Self-Study Questions on a Minibinder for Gamma-Glutamylcyclotransferase

The target is gamma-glutamylcyclotransferase from Anaerolineales bacterium.

Target sequence: MAKETTLGMYPFFVYGTLLPGQPNAVLWQRCVERVEEAVLENGRLYSLGHFPMLIEAEGGAVKGVLLTVRAAAYKQVLVRFDWLEAGAYRRVLRRVLTENGRLAEAWTYVGWPEYVVGRPLIANGDWRNYT

Starting binder sequence, the first baseline: SEEEEKSKFLIEVAEFMRKQIKEAEPEEETLEKVERLVAELKEVSKEDLADPEVKRRIRRIMVELKIIYHDVLAEKQQ

The predicted pose of the binder on its target:
């Protein structure tokens, strides 16, 4: 289990209600120096109604954005995201591929398989086109 | 302890969600369910927090609260 205080600062991969134009984008949109389209491979996205849950699985891909937060706002954004997703997800470091081909490690909120049983699979891995 | 601090943090998050849900003036049945979930969270948090079953019950409550929270937010946006 990685400790946040010992890992330095990492960007955030978001794929759901934190995406640009989504209800929770206000939690980060004034705090970033860069926003990049990105893909997390070996993941599947399921709908829980008004928000998605990413489950790790071989194959598949989840589309989202990579948020590079300014150093001065990093702790605030981390606290806000952990607050929003707390208890329902686990925050892990995962590699994502940006649209320009760069591989980056990013904080990702990953769910639990038992909570997607019977839930619709979002076949193209993109929350923005589902709703 | 670390587990106790995490439990206090989750209760604070649940209280925040309850407040936001209540401010959106949902149906009475929805508010009653939220109150039961928050009460259950507080009771379960008094149990052995290292027990995997206690952790799983807390996670279920937080997932259910999150579903209600986002449902209410979506209705408010309509």
């Amino acid at each position: 289990m990685a400790k946040e205080t010992t890992l330095g600062m990492y960007p955030f991969f978001v794929y759901g209600t934190l995406l640009p134009g989504q209800p929770n984008a206000v939690l980060w949109q004034r705090c970033v120096e860069r926003v990049e389209e990105a893909v997390l491979e070996n993941g599947r996205l399921y709908s829980l109604g008004h928000f998605p849950m990413l489950i790790e699985a071989e194959g598949g891909a989840v589309k989202g954005v990579l948020l590079t937060v300014r150093a001065a706002a990093y702790k605030q954004v981390l606290v806000r995201f952990d607050w929003l997703e707390a208890g329902a997800y686990r925050r892990v470091l995962r590699r994502v591929l940006t649209e320009n081909g760069r591989l980056a490690e990013a904080w990702t909120y990953v769910g639990w398989p038992e909570y997607v049983v019977g839930r619709p699979l979002i076949a193209n891995g993109d929350w923005r086109n589902y709703t | 302890s670390e587990e106790e601090e995490k439990s206090k943090f989750l209760i604070e998050v649940a209280e925040f969600m309850r407040k936001q849900i209540k401010e959106a003036e949902p149906e009475e049945e929805t508010l009653e369910k939220v109150e039961r979930l928050v009460a259950e969270l507080k009771e379960v948090s008094k149990e052995d927090l290292a027990d995997p079953e206690v952790k799983r019950r807390i996670r279920r409550i937080m997932v259910e609260l999150k579903i209600i929270y986002h449902d209410v937010l979506a209705e408010k946006q309509q």

The structures here are computed models, and every stated effect on binding comes from a computed interface score, not from an experiment.

Is the isoleucine 67 to threonine variant worse at binding the target than the baseline, which is the starting design?

Prediction: Yes, it is worse. Residue 67 sits on the binder's third helix, where Ile67 rests against the target's Phe51. Thr67 still touches Phe51, but it is smaller and carries a polar hydroxyl. A likely reason for the drop is that this greasy contact loses some of its hydrophobic character. The baseline keeps Ile67.

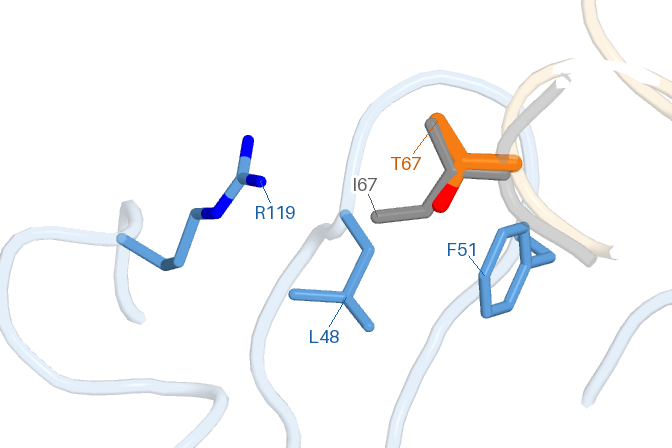
Isoleucine 67 to threonine, with the old side chain in gray, the new one in orange and the target's Leu48, Phe51 and Arg119 in blue. Dashes in these pictures mark polar contacts in a single prediction; some don't hold up in repeat predictions, and the text doesn't count them.

Does changing arginine 59 to tyrosine push the affinity of the binder up or down?

Prediction: Down, and by a large margin. Arg59, also on the third helix, lies against the target's Trp112 and Tyr115, hydrogen-bonds to Tyr115 and forms a salt bridge with Glu114. Tyr59 keeps the two aromatic neighbors and adds contacts with Gly87 and Tyr89, yet it has no positive charge to pair with Glu114. Losing that charge pair probably costs more than the extra packing returns. Some contacts made by the binder's Phe9, Glu12 and Asp71 also disappear. Arg59 stays in the baseline.

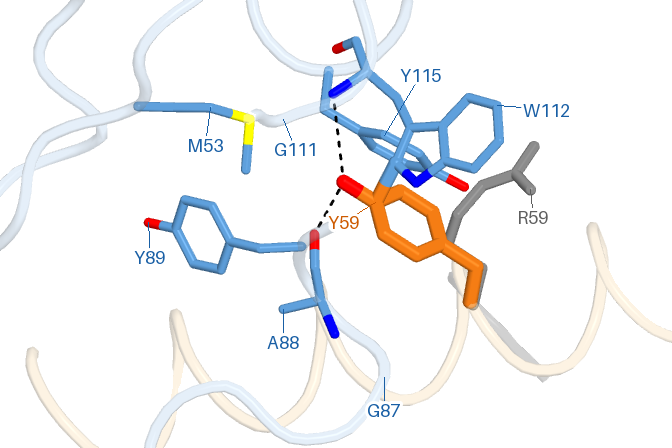
Arginine 59 to tyrosine, shown with the target's Met53, Gly87, Ala88, Tyr89, Gly111, Trp112 and Tyr115.

How does a different mutation at the same position, arginine 59 to serine, change the binder's engagement with the target?

Prediction: It weakens engagement, though less drastically than tyrosine does. Ser59 hydrogen-bonds to Trp112 and to the backbone of Ala88, but it is too short to replace arginine's broad contact and has no charge. The binder's Arg56 now touches Trp112 and forms a salt bridge with Glu114. That substitute may soften the loss without making it good. The baseline is unchanged.

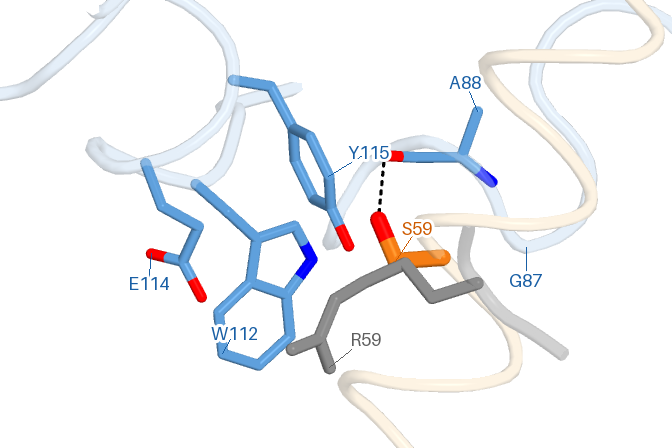
Arginine 59 to serine, shown with the target's Gly87, Ala88, Trp112, Glu114 and Tyr115.

Is the arginine 60 to tyrosine variant worse at binding the target than the baseline?

Prediction: No, it is equivalent. Arg60 neighbors Arg59 on the third helix, but its listed contact is a hydrogen bond from its own backbone to the target's Tyr115. The mutation leaves that bond in place, and the new ring also rests against Tyr115. Since the original contact does not depend on the side chain, a small effect is reasonable. The mutation is not carried forward.

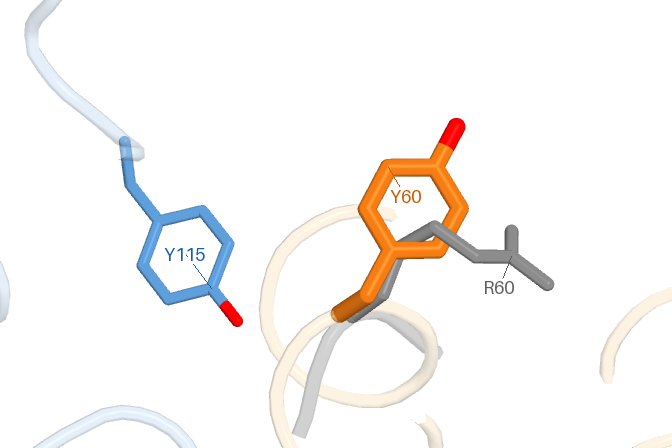
Arginine 60 to tyrosine, shown with the target's Tyr115.

Would you expect leucine 10 to alanine to push the affinity up or down?

Prediction: Neither direction, it seems. Leu10 is on the first helix, where it touches the target's Ala86 and Gly87. Ala10 is too short to hold a steady contact with either, and the binder's Glu12 and Asp71 also lose theirs, with Trp83 and His50. The modelled binding still holds about level, perhaps because leucine finds only small partners here and gains little from them. The baseline retains Leu10.

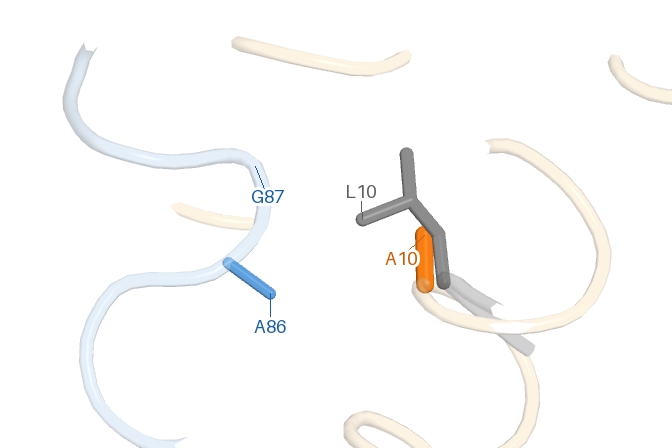
Leucine 10 to alanine, shown with the target's Ala86 and Gly87.

Back at position 67, how does isoleucine 67 to arginine change the binder's engagement with the target?

Prediction: It weakens engagement severely. Arg67 still reaches Phe51, the residue that Ile67 covers, but it brings a positive charge close to the target's own Arg119. Repulsion between like charges is the likely problem. Threonine, which is polar but uncharged, does less damage at this position. Ile67 remains.

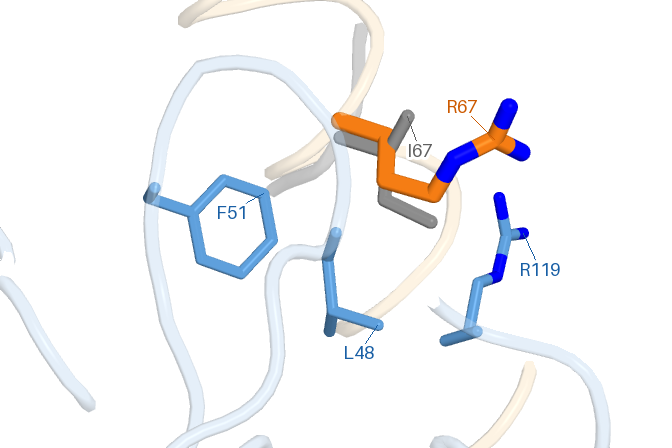
Isoleucine 67 to arginine, shown with the target's Leu48, Phe51 and Arg119.

Is the valine 13 to alanine variant worse at binding the target than the baseline?

Prediction: No, it is equivalent. Val13 lies on the first helix against the target's Trp83 and Ala86. Ala13 keeps the contact with Trp83 and loses the one with Ala86, while the binder's Leu10 lets go of Gly87. Valine is a small side chain to begin with, so trimming it probably removes little. The baseline keeps Val13.

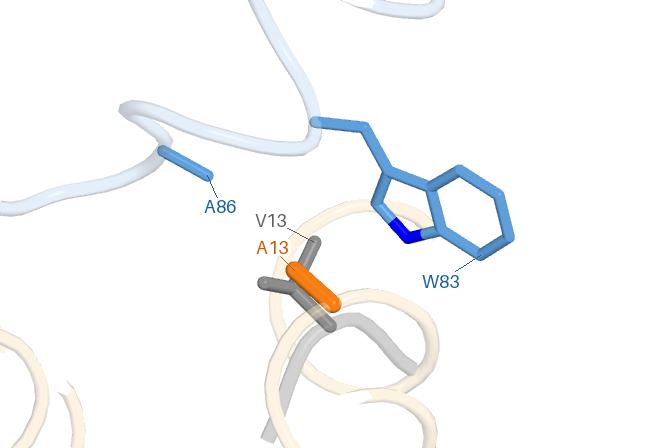
Valine 13 to alanine, shown with the target's Trp83 and Ala86.

Which way does histidine 70 to tyrosine push the affinity of the binder, up or down?

Prediction: Up. His70 is on the third helix, touching the target's Thr17 and Phe51. Tyr70 keeps both contacts and adds a hydrogen bond to Asn24. Tyrosine suits a spot with both a ring and polar groups nearby, because it offers an aromatic face and a hydroxyl together. The binder's Glu12 loses its contact with Trp83, but the variant is still predicted to be better. Tyr70 is carried forward into the new baseline.

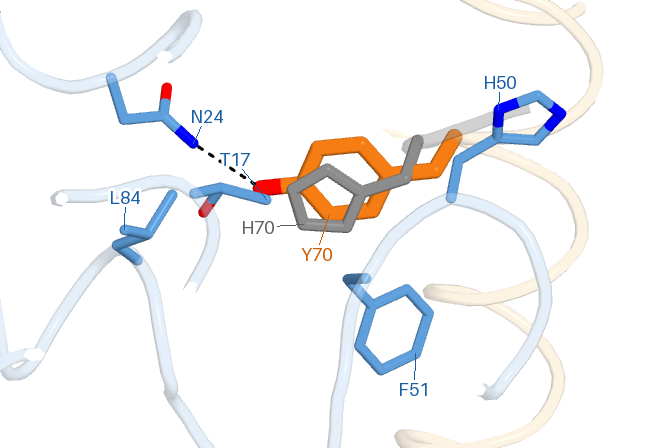
Histidine 70 to tyrosine, shown with the target's Thr17, Asn24, His50, Phe51 and Leu84.

How does glutamate 12 to serine, made on the baseline with Tyr70, change engagement with the target?

Prediction: It strengthens engagement. Glu12 is on the first helix and, in this baseline, has no steady contact with the target. Ser12 forms a hydrogen bond to Trp83, which may account for the gain. Elsewhere the changes are mixed: the binder's Met62 and Lys66 now touch Ala88, while Leu10 loses Gly87 and Val13 loses Ala86. The baseline now carries Ser12 as well as Tyr70.

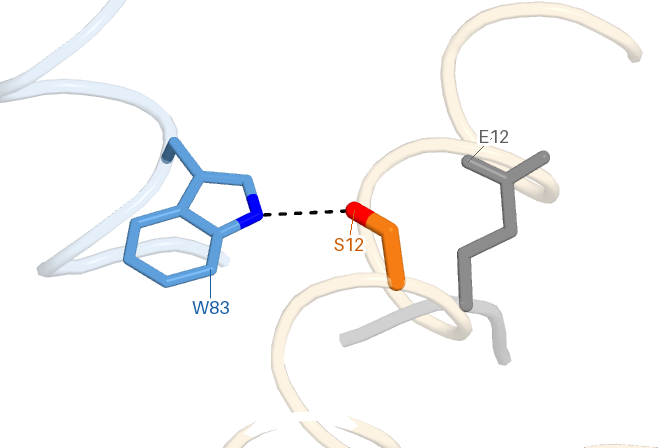
Glutamate 12 to serine, shown with the target's Trp83.

Is the isoleucine 67 to phenylalanine variant worse at binding the target than the baseline?

Prediction: No, it is equivalent. Phe67 keeps the contact with Phe51 and reaches Leu48 and Arg119 too, and the binder's Tyr70 gains a hydrogen bond to Thr17. Like isoleucine, phenylalanine is hydrophobic and uncharged, which fits its being tolerated where threonine and arginine are not. The contacts do not explain why the additions bring no predicted benefit. Ile67 stays.

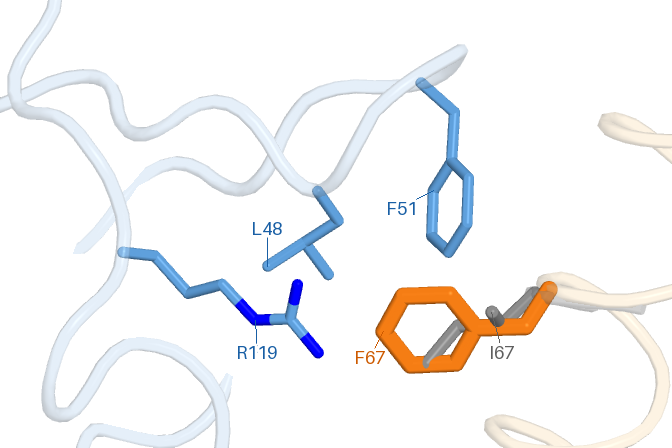
Isoleucine 67 to phenylalanine, shown with the target's Leu48, Phe51 and Arg119.

Position 70 now holds tyrosine. Does tyrosine 70 to leucine push the affinity up or down?

Prediction: Down, by a large margin. Tyr70 touches Thr17, His50 and Phe51 and hydrogen-bonds to Asn24. Leu70 keeps only Phe51. Leucine is hydrophobic, but it has neither a ring nor a hydroxyl, and that is probably why it fails here. Contacts made by the binder's Ser12, Met62 and Lys66 are lost as well, so the damage may not be purely local. The baseline keeps Tyr70.

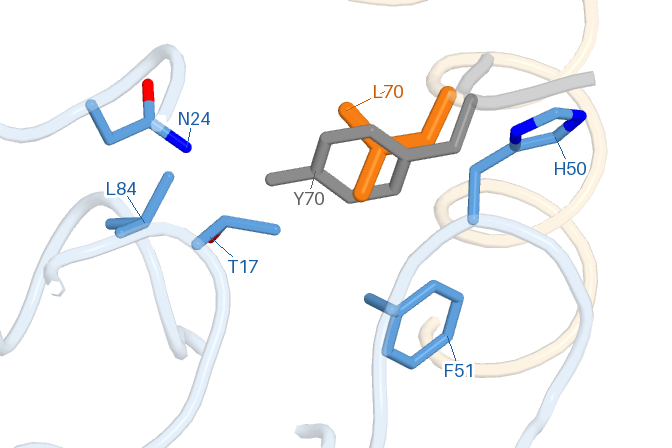
Tyrosine 70 to leucine, shown with the target's Thr17, Asn24, His50, Phe51 and Leu84.

How does valine 13 to arginine change the binder's engagement with the target?

Prediction: It strengthens engagement. In this baseline Val13 touches only Trp83. Arg13 keeps that contact, adds Leu84 and hydrogen-bonds to Leu84's backbone. The longer, polar side chain can plausibly do what valine and alanine cannot: cover the tryptophan and make a hydrogen bond. The binder's Lys66 gives up its own hydrogen bond to the same backbone, so part of the gain is an exchange. Arg13 joins Ser12 and Tyr70 in the baseline.

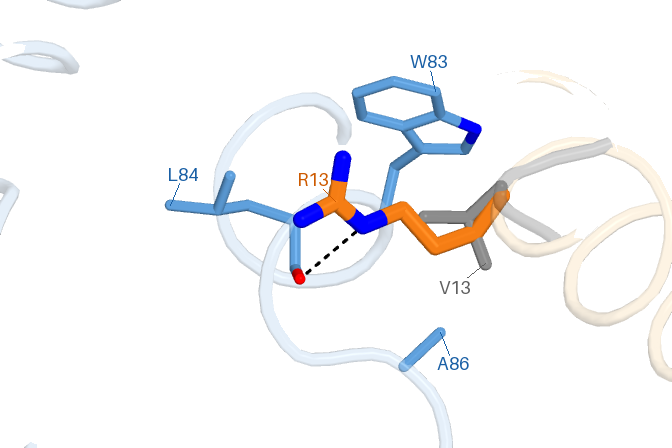
Valine 13 to arginine, shown with the target's Trp83, Leu84 and Ala86.

Is the glutamate 75 to alanine variant worse at binding the target than the baseline?

Prediction: No, it is equivalent. Residue 75 is near the end of the third helix and has no steady contact with the target before or after the mutation. Removing its charge therefore takes nothing visible from the interface. Glu75 is retained.

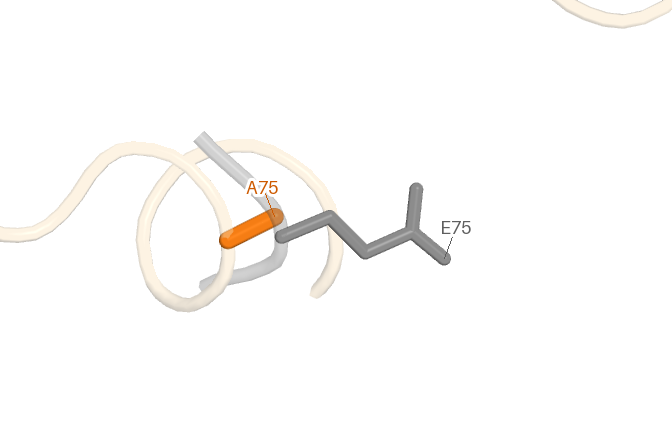
Glutamate 75 to alanine, with no target residue close enough to be drawn.

Does lysine 55 to glutamine push the affinity up or down?

Prediction: Neither direction, it seems. Residue 55 is on the third helix, and neither the lysine nor the glutamine makes a steady contact with the target. Exchanging a positive charge for a neutral polar group appears to matter little at this distance. Lys55 stays.

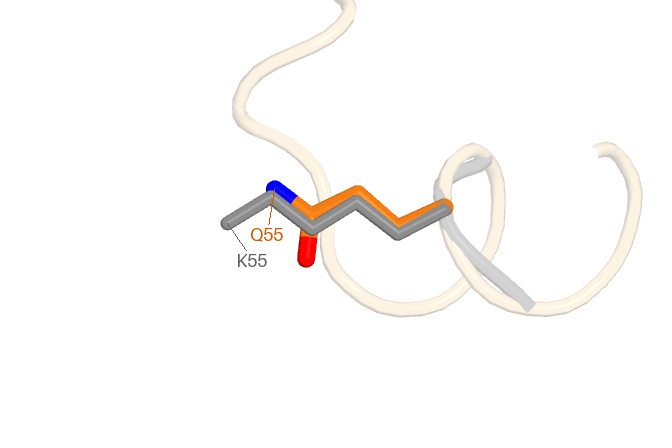
Lysine 55 to glutamine, with no target residue close enough to be drawn.

How does leucine 73 to methionine change engagement with the target?

Prediction: It leaves engagement unchanged. This third-helix position also lacks steady target contacts in both versions. The swap is mild in any case, one flexible hydrophobic side chain for another. The baseline keeps Leu73.

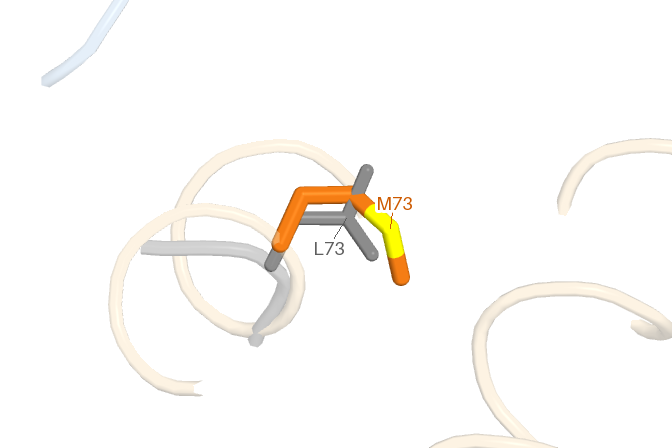
Leucine 73 to methionine, with no target residue close enough to be drawn.

Is the lysine 66 to methionine variant worse at binding the target than the baseline?

Prediction: No, it is equivalent. Lys66, on the third helix, touches Phe51, Ala88 and Tyr89 and forms a salt bridge with Glu85. Met66 keeps Phe51 and Tyr89 but loses Ala88 and the salt bridge. Methionine's hydrophobic contact with the two aromatic residues may offset the missing charge pair. Lys66 remains.

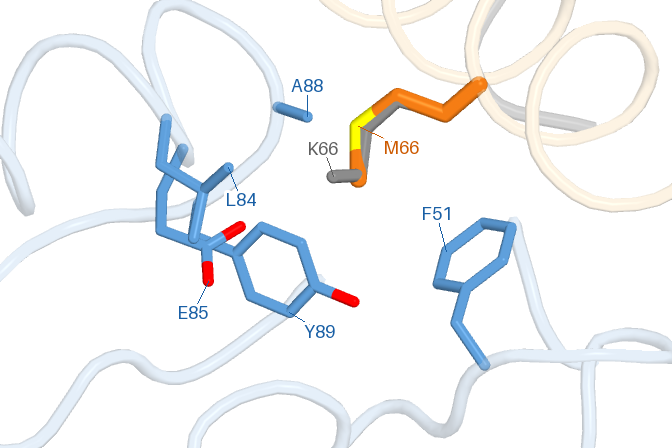
Lysine 66 to methionine, shown with the target's Phe51, Leu84, Glu85, Ala88 and Tyr89.

The best design is therefore the last baseline, which carries glutamate 12 to serine, valine 13 to arginine and histidine 70 to tyrosine. It is predicted to bind far better than the starting design.

Final binder sequence: SEEEEKSKFLISRAEFMRKQIKEAEPEEETLEKVERLVAELKEVSKEDLADPEVKRRIRRIMVELKIIYYDVLAEKQQ

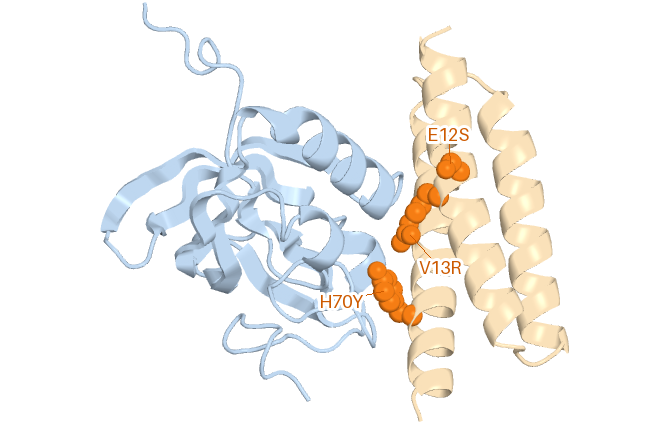
The whole final complex, with the target in pale blue, the binder in pale orange and the side chains that differ from the start as orange spheres.

What does this target want from a binder? The predictions favor two helices that share the work. On the first, the target's Trp83 is the center. Position 12 does well with a small side chain that can hydrogen-bond to it, and position 13 with a long one that covers it and also reaches the backbone of Leu84. Phe9 and Phe16 also lie against Trp83, but neither was varied, so their importance is untested.

On the third helix, position 59 favors arginine, beside Trp112, Tyr115 and the acidic Glu114; neither tyrosine nor serine replaces it. Position 67 needs an uncharged, hydrophobic side chain against Phe51, and isoleucine and phenylalanine serve equally well. Position 70 favors tyrosine, which combines a ring with a hydroxyl near Thr17, Phe51 and Asn24.

The predictions advise against a positive charge at position 67, close to Arg119, and against a plain hydrophobic side chain such as leucine at position 70. They also warn against counting contacts: tyrosine at 59 and phenylalanine at 67 both touch more target residues without any predicted gain. Positions 10, 60 and 66 tolerate the single changes tried, as do 55, 73 and 75, which lie away from the target. Whether any of these designs truly binds remains unknown.